# Mutations at the interface of a minibinder and a histidine kinase

The target is a histidine kinase from Bacteroidota; the sequence may cover only one of its domains.

Target sequence: MDEDSLKYASINEGIDSAMIIISNQLGNIKVVKNYSTLPLIECYPGKLNQVFLNILSNAIFAIDKSFDKRPGGQITITTCLHQANYVEIIIEDNGIGMDEDTRNKIFNPFFTTKEVGEGTGLGMSISHTIIMKHNGIIQIKSSPGDGARFIINLPLRQDTPT

Starting design, a 63-residue minibinder: MSSFLLNYFKEQFESKKKEFEGLPKKERRKFIEKKLKNFEKHYKEFLSDEEFEEFKRFVLQFI

Backbone model:
């Protein structure tokens, strides 16, 4: 397995690579892509792809819980430049959503899946760590029944003078 | 250069304090060692060796 290294890569291509991997899990889920043209981003592409996979898998799980494979589930992916020096990535689903307690704990590496609910709890805490390693921020906007909206902000480069 | 990650992990571990602080010492040790083993498996790669050893010392002081 190749070791992941810091390099310039396309965020949109990384998201699409993750989508191919989970494509057979989508069933009746509609995917809407709102990609902007982005510069290449200095990152660990394999690690970011893991983040995208984890969020998308969580979205599929949440939609399946709400729609039970019937039509109506939707994942919306939006990418854009944000404030000139950041990429913003929004992955949104219309699944069962999360309560405040779950949102507050889902990124904590020391809370169990029992405490954060079923699904990919370990994947979310690792994903949060990966985003922090890139000097980024990941946030969740969600309420029960209202789906979930994961908002990622990543700087374009990792060489920040201090 | 991961010192903010080290501090973040310490803070997240402290948020679990209520789950183990009332346990007898033997059970508290088991709880903490299990959490540390899982952390090493999944999160050590994000820290330098020195940072991981510091985190380990921090967590073990709660036994």
């Amino acid at each position: 397995m190749d070791e992941d290294s810091l390099k310039y890569a396309s965020i949109n291509e990384g998201i699409d690579s993750a989508m191919i991997i989970i494509s057979n899990q989508l069933g009746n889920i509609k995917v809407v892509k709102n990609y902007s043209t982005l510069p290449l981003i200095e990152c660990y592409p394999g690690k970011l792809n893991q983040v995208f996979l984890n969020i998308l898998s969580n979205a599929i799980f949440a939609i399946d819980k709400s729609f039970d494979k019937r039509p109506g589930g939707q994942i919306t992916i939006t990418t854009c430049l944000h404030q000139a020096n950041y990429v913003e990535i929004i992955i949104e689903d219309n699944g069962i959503g999360m309560d405040e307690d779950t949102r507050n704990k889902i990124f904590n590496p020391f809370f169990t899946t029992k405490e954060v609910g079923e699904g990919t709890g370990l994947g979310m805490s690792i994903s949060h760590t990966i985003i922090m390693k890139h000097n980024g921020i990941i946030q969740i906007k969600s309420s029960p029944g209202d789906g979930a909206r994961f908002i990622i902000n990543l700087p374009l480069r990792q060489d920040t003078p201090t | 250069m991961s010192s903010f990650l080290l501090n973040y992990f310490k803070e997240q571990f402290e948020s679990k304090k209520k789950e183990f602080e009332g346990l007898p010492k033997k059970e508290r040790r088991k709880f903490i060692e299990k959490k540390l083993k899982n952390f090493e498996k999944h999160y050590k790669e994000f820290l330098s060796d020195e940072e991981f050893e510091e985190f380990k010392r921090f967590v073990l002081q709660f036994i």

Every structure and every outcome below is a model's computed view of the interface, not a laboratory measurement.

## Phe39Asn

Q: The starting design is the first parent. In its second helix, Phe39 lies against the target's Phe110, a loop residue. What happens when this aromatic side chain becomes a smaller, polar amide?

A: The mutation is predicted to diminish binding by a large margin, so the parent stays. The model finds no trustworthy placement for Asn39, so there are no new contacts to read. Probably the loss of a nonpolar ring facing Phe110 matters here.

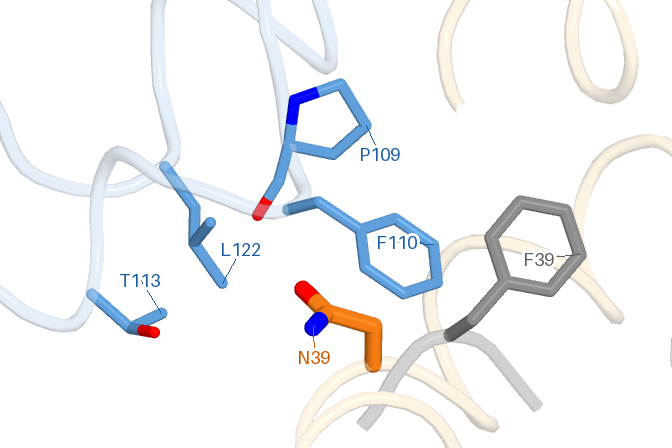
Phe39Asn, with the old side chain in gray, the new one in orange and the target's Pro109, Phe110, Thr113 and Leu122 in blue. Only one of the repeated predictions is pictured each time, with dashes for its possible hydrogen bonds; the text goes by what most predictions agree on, which may be fewer bonds.

## Tyr43Ser

Q: Binder Tyr43, also in helix 2, rests on the target's Pro109, Ser125 and Ile126 and hydrogen-bonds to Ser125. Serine keeps a hydroxyl but drops the ring. Is that enough?

A: Predicted affinity is far lower, and the parent is unchanged. Ser43 has no reliably modelled position. A likely reason is that serine is too small to replace the surface the ring provided.

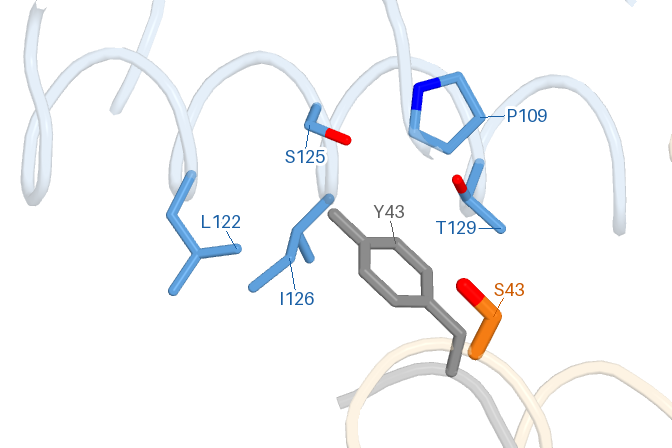
Close-up of Tyr43Ser beside the target's Pro109, Leu122, Ser125, Ile126 and Thr129.

## Tyr8Trp

Q: In helix 1, binder Tyr8 covers the target's His128 and Met132 and hydrogen-bonds to His128. Tryptophan offers a larger aromatic surface but gives up the hydroxyl. Which counts for more?

A: The predicted effect is positive, and Trp8 joins the parent. It still covers His128 and Met132, now without the hydrogen bond. The larger aromatic surface plausibly outweighs the lost polar contact.

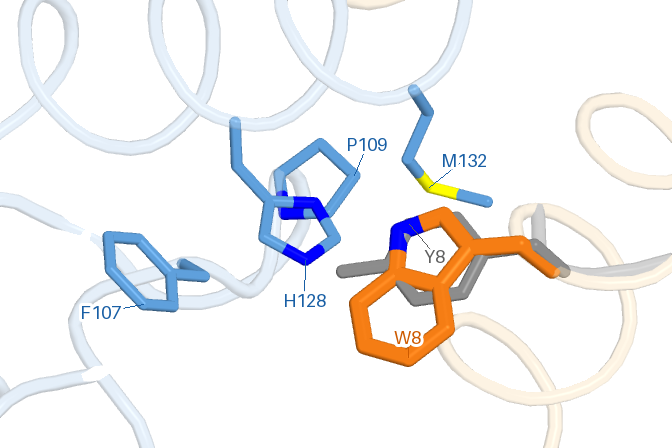
Close-up of Tyr8Trp with the target's Phe107, Pro109, His128 and Met132.

## Phe4Arg + Phe52Tyr

Q: Binder Phe4, near the start of helix 1, now only grazes the target's Met132. Phe52, in helix 3, has no lasting contact with the target. What does a round that makes both more polar do?

A: This pair is predicted to boost binding, and both mutations are carried forward. The Arg4 side chain hydrogen-bonds to the backbone of the target's Met132 and Gly136 and lies along Met132. Tyr52 still has no steady contact. The new bonds make Arg4 the likelier contributor, but the two changes are never tested apart.

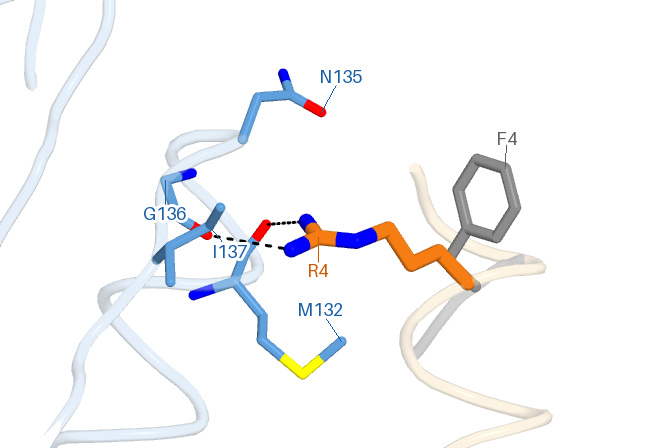
Close-up of Phe4Arg with the target's Met132, Asn135, Gly136 and Ile137.

## Lys16Ala + Lys35Arg + Tyr43Phe

Q: Binder Lys16, in helix 1, touches the target's Phe110 and Phe111, hydrogen-bonds to the backbone of Phe110 and forms a salt bridge with Glu115. In helix 2, the Lys35 side chain bonds to that same Phe110 backbone, and Tyr43 has the contacts described earlier. Can the interface spare this much polar bonding?

A: Predicted affinity is higher, and all three mutations enter the parent. Ala16 keeps its contact with Phe110 and Phe111, while Arg35 scarcely reaches Phe110. Phe43 touches Pro109, Leu122, Ser125, Ile126 and Thr129, a wider set than before. Nearby, Trp8 gains Pro109 and Glu19 gains Phe111, though Arg4 loses its bond to the Met132 backbone. Greater nonpolar contact around position 43 may help, but the gain belongs to the trio.

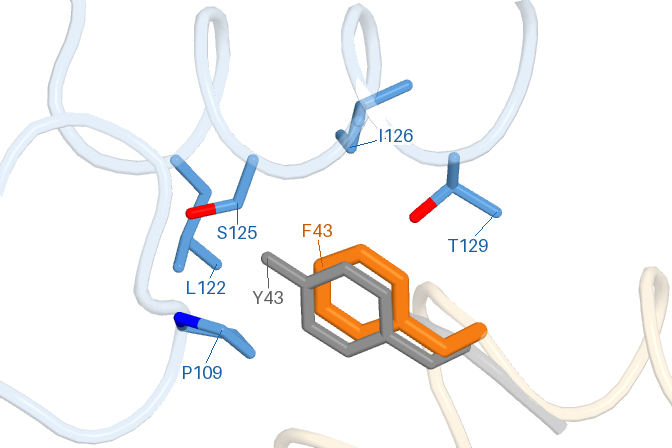
Close-up of Tyr43Phe with the target's Pro109, Leu122, Ser125, Ile126 and Thr129.

## Phe39Asn, in the new parent

Q: The parent has changed, but binder Phe39 still presses on the target's Phe110. Does asparagine fare differently in these surroundings?

A: The predicted effect is again strongly negative, and the parent stays. This time Asn39 is placed, with its side chain hydrogen-bonded to the backbone of the target's Pro109. Yet Phe43 loses Pro109 and Ser125, and Leu5 loses Lys133. One polar bond apparently doesn't make up for the missing nonpolar surface.

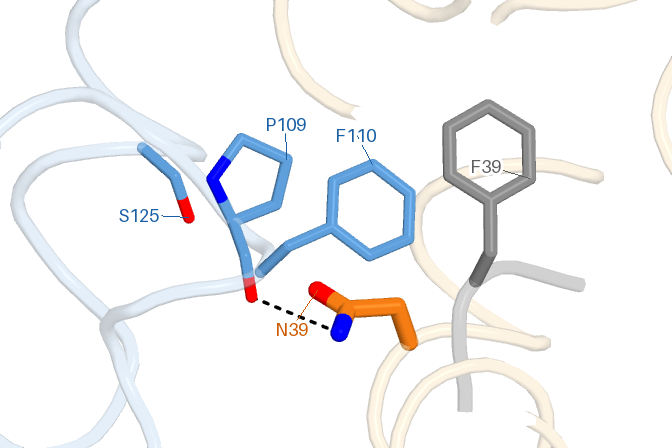
Close-up of Phe39Asn in the later parent, with the target's Pro109, Phe110 and Ser125.

## Leu5Ile

Q: Binder Leu5, in helix 1, sits against the target's Thr129, Met132 and Lys133. Isoleucine is equally nonpolar but branches differently. Does the shape matter?

A: Hardly: predicted affinity is about the same, and the parent is kept. Ile5 retains Met132 and Lys133 but loses Thr129, and Phe46 loses a backbone hydrogen bond to Lys133. The similar size and nonpolar character of the two side chains may explain the small effect.

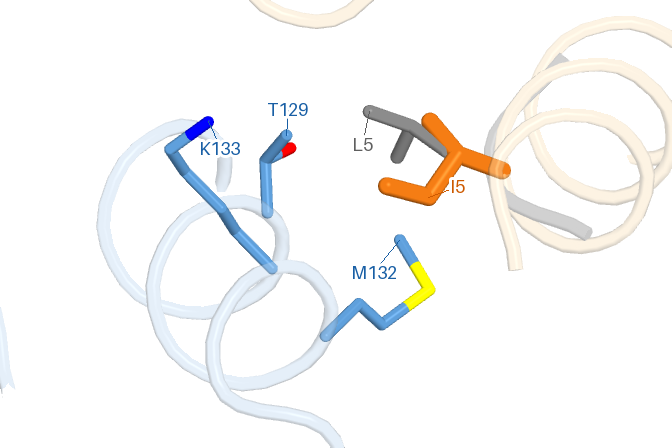
Close-up of Leu5Ile with the target's Thr129, Met132 and Lys133.

## Leu5Ser + Asn38Met + Glu45Tyr

Q: Here binder Leu5 gives up its nonpolar side chain. In helix 2, Asn38, which just brushes the target's Leu122, becomes nonpolar, and Glu45 gives up its salt bridge with the target's Lys47. How does the exchange balance out?

A: Badly: the trio is predicted to diminish binding greatly, and the parent stands. Met38 gains Pro109, Phe110 and Leu122, but Ser5 has only a trace of contact with Met132, and Tyr45 little with Lys47. Losing the nonpolar contact at 5 and the charge pairing at 45 could both hurt; the round can't divide the blame.

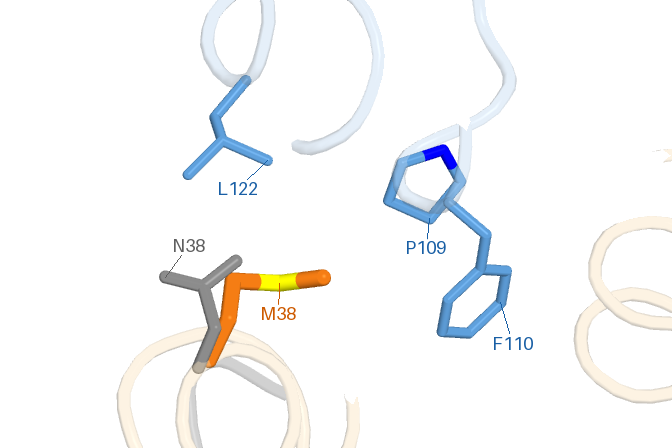
Close-up of Asn38Met with the target's Pro109, Phe110 and Leu122.

## Gln12Asn + Phe13Tyr + Arg35Phe

Q: Binder Gln12, in helix 1, hydrogen-bonds to the target's Asn108 through both backbone and side chain, and touches Asn108, Pro109 and Phe110. Its neighbor Phe13 rests on Phe110, which Arg35 barely meets. What follows from shortening the amide, adding a hydroxyl and replacing a charge with a ring?

A: Predicted affinity is much lower, so nothing is carried forward. Asn12 and Tyr13 keep the listed contacts of the residues they replace, and Phe35 gains Phe110. Ser15 loses its hydrogen bond to Asn108, but that alone doesn't clearly explain so large a drop.

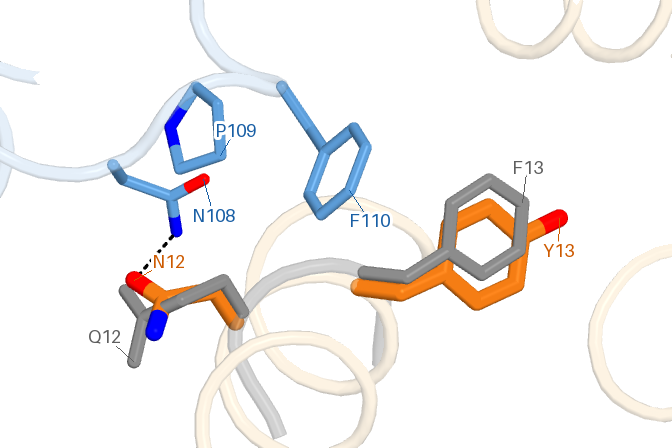
Close-up of Gln12Asn and Phe13Tyr with the target's Asn108, Pro109 and Phe110.

## Gln12Asn

Q: Now the amide is shortened alone, at the same binder position facing the target's Asn108, Pro109 and Phe110. How much does one carbon matter?

A: The mutation is predicted to weaken binding, though less severely than the trio, and the parent remains. Asn12 shows the same contacts as Gln12, so they don't explain the result. The visible losses are elsewhere: Phe46 no longer touches Lys133 or hydrogen-bonds to it.

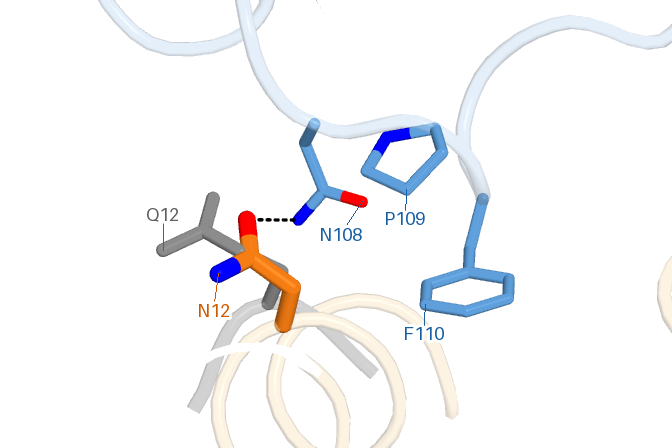
Close-up of Gln12Asn alone, with the target's Asn108, Pro109 and Phe110.

## Ser15Gly + Arg35Lys + Phe39Leu

Q: Binder Ser15, in helix 1, hydrogen-bonds to the target's Asn108. Arg35 has slight contact with Phe110, and Phe39 lies firmly against it. Can smaller or simpler side chains do these jobs?

A: The predicted effect is negative, and the parent holds. Gly15 only grazes Phe111, Lys35 gains contact with Phe110, and Leu39 nearly loses it. Leucine is nonpolar but has no aromatic ring, a plausible weakness opposite Phe110, although the three changes can't be separated.

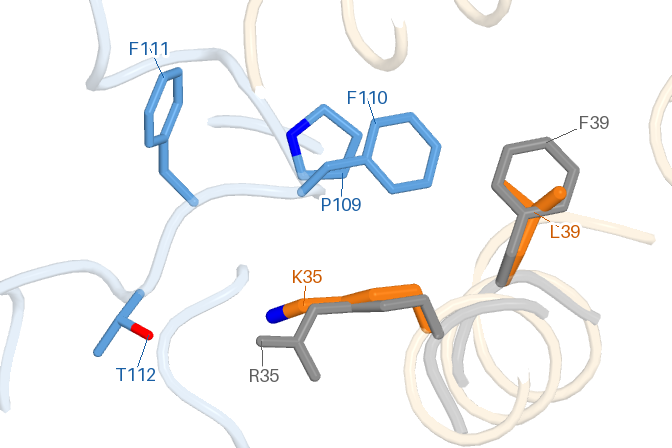
Close-up of Arg35Lys and Phe39Leu with the target's Pro109, Phe110, Phe111 and Thr112.

## Leu5Tyr + Ala16Pro + Phe43Asp

Q: In helix 1, binder Leu5 touches the target's Thr129, Met132 and Lys133, and Ala16 touches Phe110 and Phe111. Phe43 has its broad contact with Pro109, Leu122, Ser125, Ile126 and Thr129. What do a bulky ring, a proline and a negative charge do in their places?

A: Predicted affinity drops sharply, and the parent is retained. None of the three new residues gets a dependable placement. Proline tends to disrupt helices, and a charge suits nonpolar surroundings poorly, so either could contribute.

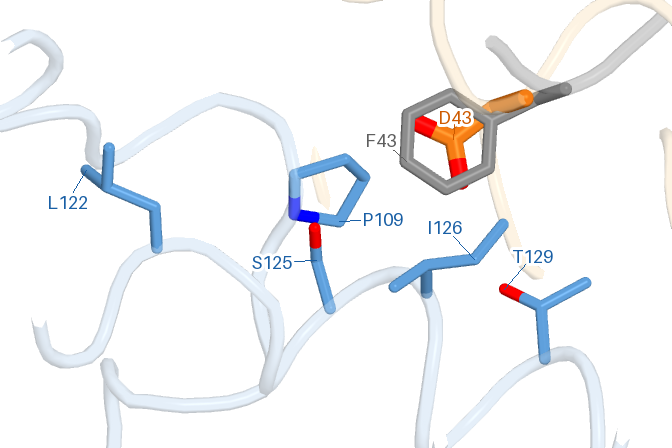
Close-up of Phe43Asp with the target's Pro109, Leu122, Ser125, Ile126 and Thr129.

## Gln12Ser + His42Met

Q: Binder Gln12 still bonds to the target's Asn108 through backbone and side chain, while His42, in helix 2, rests on Leu122. What if the first shrinks and the second becomes nonpolar?

A: The pair is predicted to diminish binding, and the parent stays. Ser12 keeps the backbone bond and the contact with Phe110 but loses the side-chain bond. Met42 still meets Leu122, and Trp8 gains Asn108. The missing side-chain bond may matter, but the pair leaves this open.

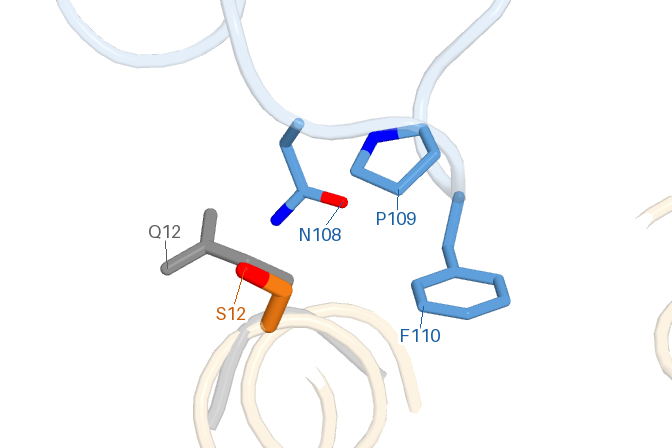
Close-up of Gln12Ser with the target's Asn108, Pro109 and Phe110.

## Arg35Tyr

Q: Binder Arg35 has only a marginal contact with the target's Phe110. Does a ring there, tested alone, improve matters?

A: Predicted affinity is lower, and arginine stays. Tyr35 does rest on Phe110, but Ser15 loses its hydrogen bond to Asn108 and Phe43 loses Thr129. The added contact seems not to repay those losses.

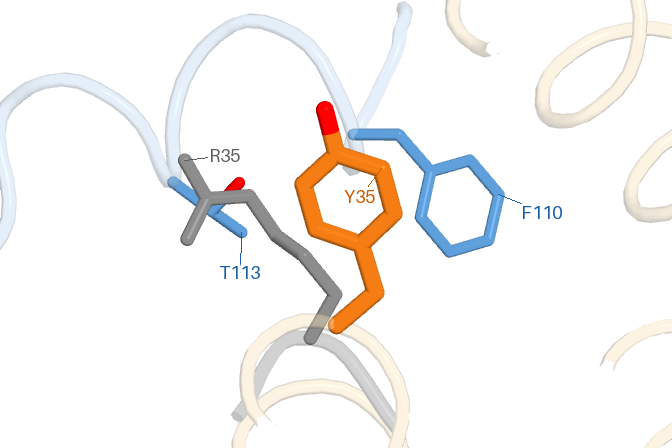
Close-up of Arg35Tyr with the target's Phe110 and Thr113.

## Phe9Met + Phe43Leu

Q: Binder Phe9, in helix 1, touches the target's Pro109 and Thr129, and Phe43 covers its wide patch. Both become nonpolar residues without rings. Is being nonpolar sufficient?

A: Not in this pair, which is predicted to bind far less well; the parent is unchanged. Met9 holds Pro109 and gains Phe110, but Leu43 has no steady contact at all. Phe39 shifts from Phe110 to Pro109 and Leu122, and Leu5 loses Met132 and Lys133. The smaller, ringless Leu43 is a plausible weak point.

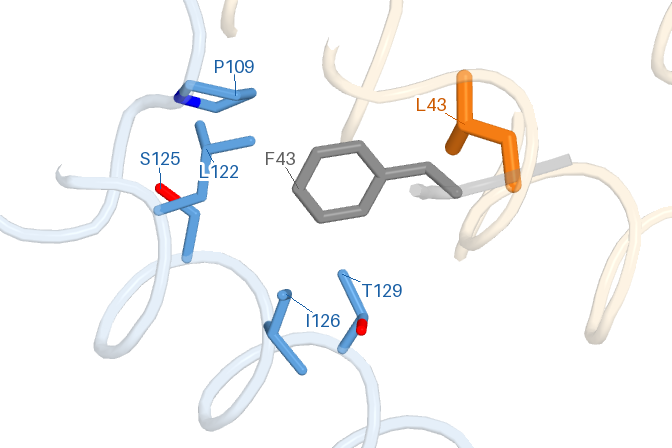
Close-up of Phe43Leu with the target's Pro109, Leu122, Ser125, Ile126 and Thr129.

## Gln12Ser + Glu19Gln

Q: Serine returns at binder position 12, facing the target's Asn108. This time its partner is Glu19, in helix 1, which touches Phe111 and now loses its charge. Does the new pairing change the picture?

A: The model sees little difference from the parent, which is kept. Ser12 again has only its backbone bond to Asn108 and contact with Phe110. Gln19 trades Phe111 for a side-chain hydrogen bond to the Phe110 backbone, which might offset the loss at 12.

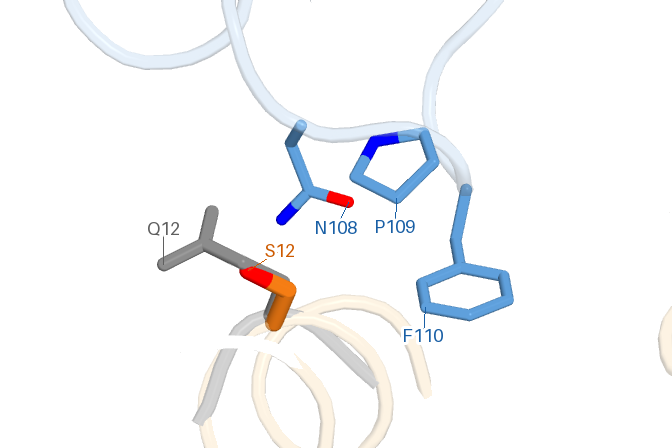
Close-up of Gln12Ser in this pair, with the target's Asn108, Pro109 and Phe110.

## Phe9Tyr + His42Met

Q: Binder Phe9 keeps its ring but gains a hydroxyl beside the target's Pro109 and Thr129, while His42, against Leu122, again becomes methionine. What does the pair do?

A: The predicted effect is negative, and neither mutation is kept. Tyr9 hydrogen-bonds to Thr129 but loses its packing on Pro109 and Thr129. Met42 keeps Leu122, and Phe43 loses Thr129. A polar group may fit poorly at position 9, though the pair doesn't isolate it.

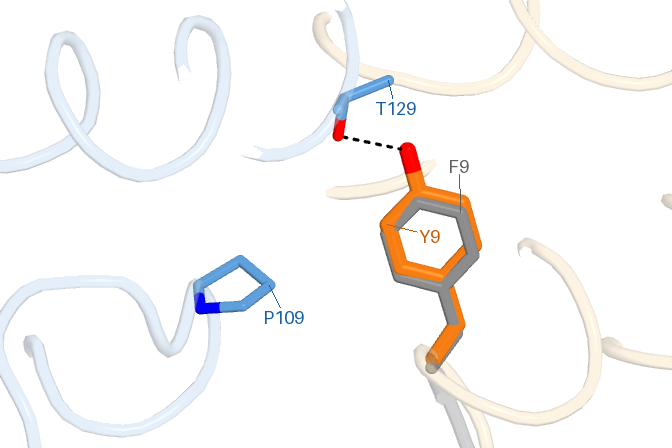
Close-up of Phe9Tyr with the target's Pro109 and Thr129.

## Ser15Asp

Q: Binder Ser15 hydrogen-bonds to the target's Asn108. Does a negative charge serve as well?

A: About equally well, by prediction, and the parent stays. Asp15 makes only faint contact with Asn108 and Phe111, while Arg4 regains its bond to the Met132 backbone. That regained bond may balance the loss.

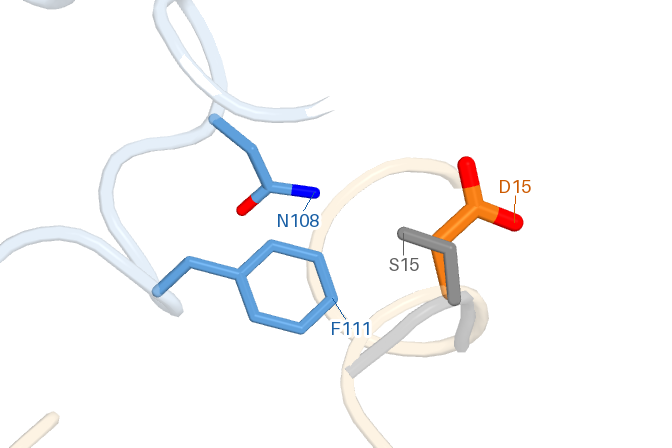
Close-up of Ser15Asp with the target's Asn108 and Phe111.

## Asn38Tyr + Phe39Ile + Phe55Tyr

Q: Binder Asn38 grazes the target's Leu122, while Phe39 and Phe55, the latter in helix 3, both lie on Phe110. What happens when a ring arrives at 38, leaves 39 and gains a hydroxyl at 55?

A: Binding is predicted to be much weaker, and the parent remains. Tyr38 touches Pro109 and Phe110 and bonds to the Pro109 backbone, and Ile39 touches both residues too. But Tyr55 barely meets Phe110, Leu5 loses Met132, Trp8 loses Pro109, and Gln12 loses its backbone bond to Asn108. These scattered losses may outweigh the gains, with no single mutation to blame.

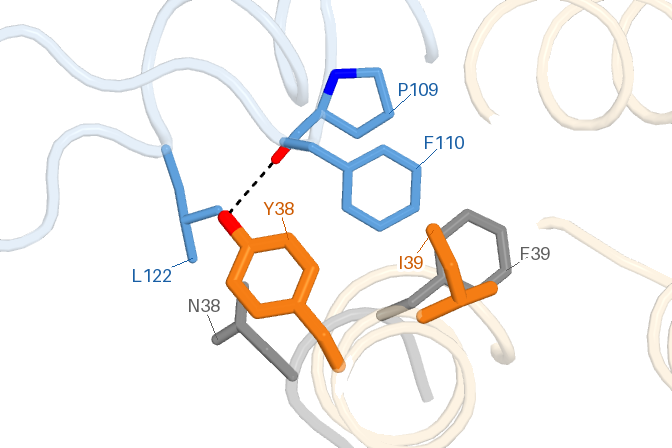
Close-up of Asn38Tyr and Phe39Ile with the target's Pro109, Phe110 and Leu122.

## The final design

The best design is the parent that emerged from the Lys16Ala + Lys35Arg + Tyr43Phe round. It also carries Phe4Arg, Tyr8Trp and Phe52Tyr, and its predicted affinity is far higher than the starting design's.

Final sequence: MSSRLLNWFKEQFESAKKEFEGLPKKERRKFIEKRLKNFEKHFKEFLSDEEYEEFKRFVLQFI

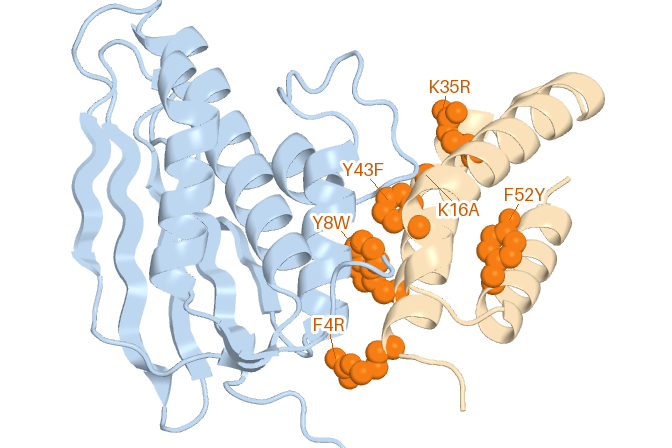
The whole final complex, with the target in pale blue, the binder in pale orange and the side chains that differ from the start as orange spheres.

## What this target wants from a binder

The predictions favor a nonpolar, largely aromatic face on helices 1 and 2, set against the target's Pro109, Phe110, Leu122, Ile126, Thr129 and Met132.

Position 39 wants phenylalanine: asparagine fails alone in two parents, and leucine and isoleucine appear only in losing combinations. Position 43 also wants a large ring. Serine fails alone, phenylalanine arrives in a winning trio, and aspartate and leucine sit in heavily losing groups. Tryptophan at 8 is a gain in its own right.

Position 5 accepts leucine or isoleucine; serine and tyrosine occur only in poor combinations. Phenylalanine at 9 looks worth keeping, though its replacements were never tested alone.

Polar groups help in particular places. Glutamine at 12 is preferred to asparagine, while serine there gives mixed results in pairs. Arginine at 4 probably helps by reaching the target's backbone, and glutamate at 45 pairs with the target's Lys47, though neither is tested alone. Position 15 tolerates serine or aspartate.

More contact is not always better: tyrosine at 35 gains Phe110 yet is predicted to bind less well. What to avoid, then, is small or polar replacements for the rings at 39 and 43, and added contacts that disturb their neighbors.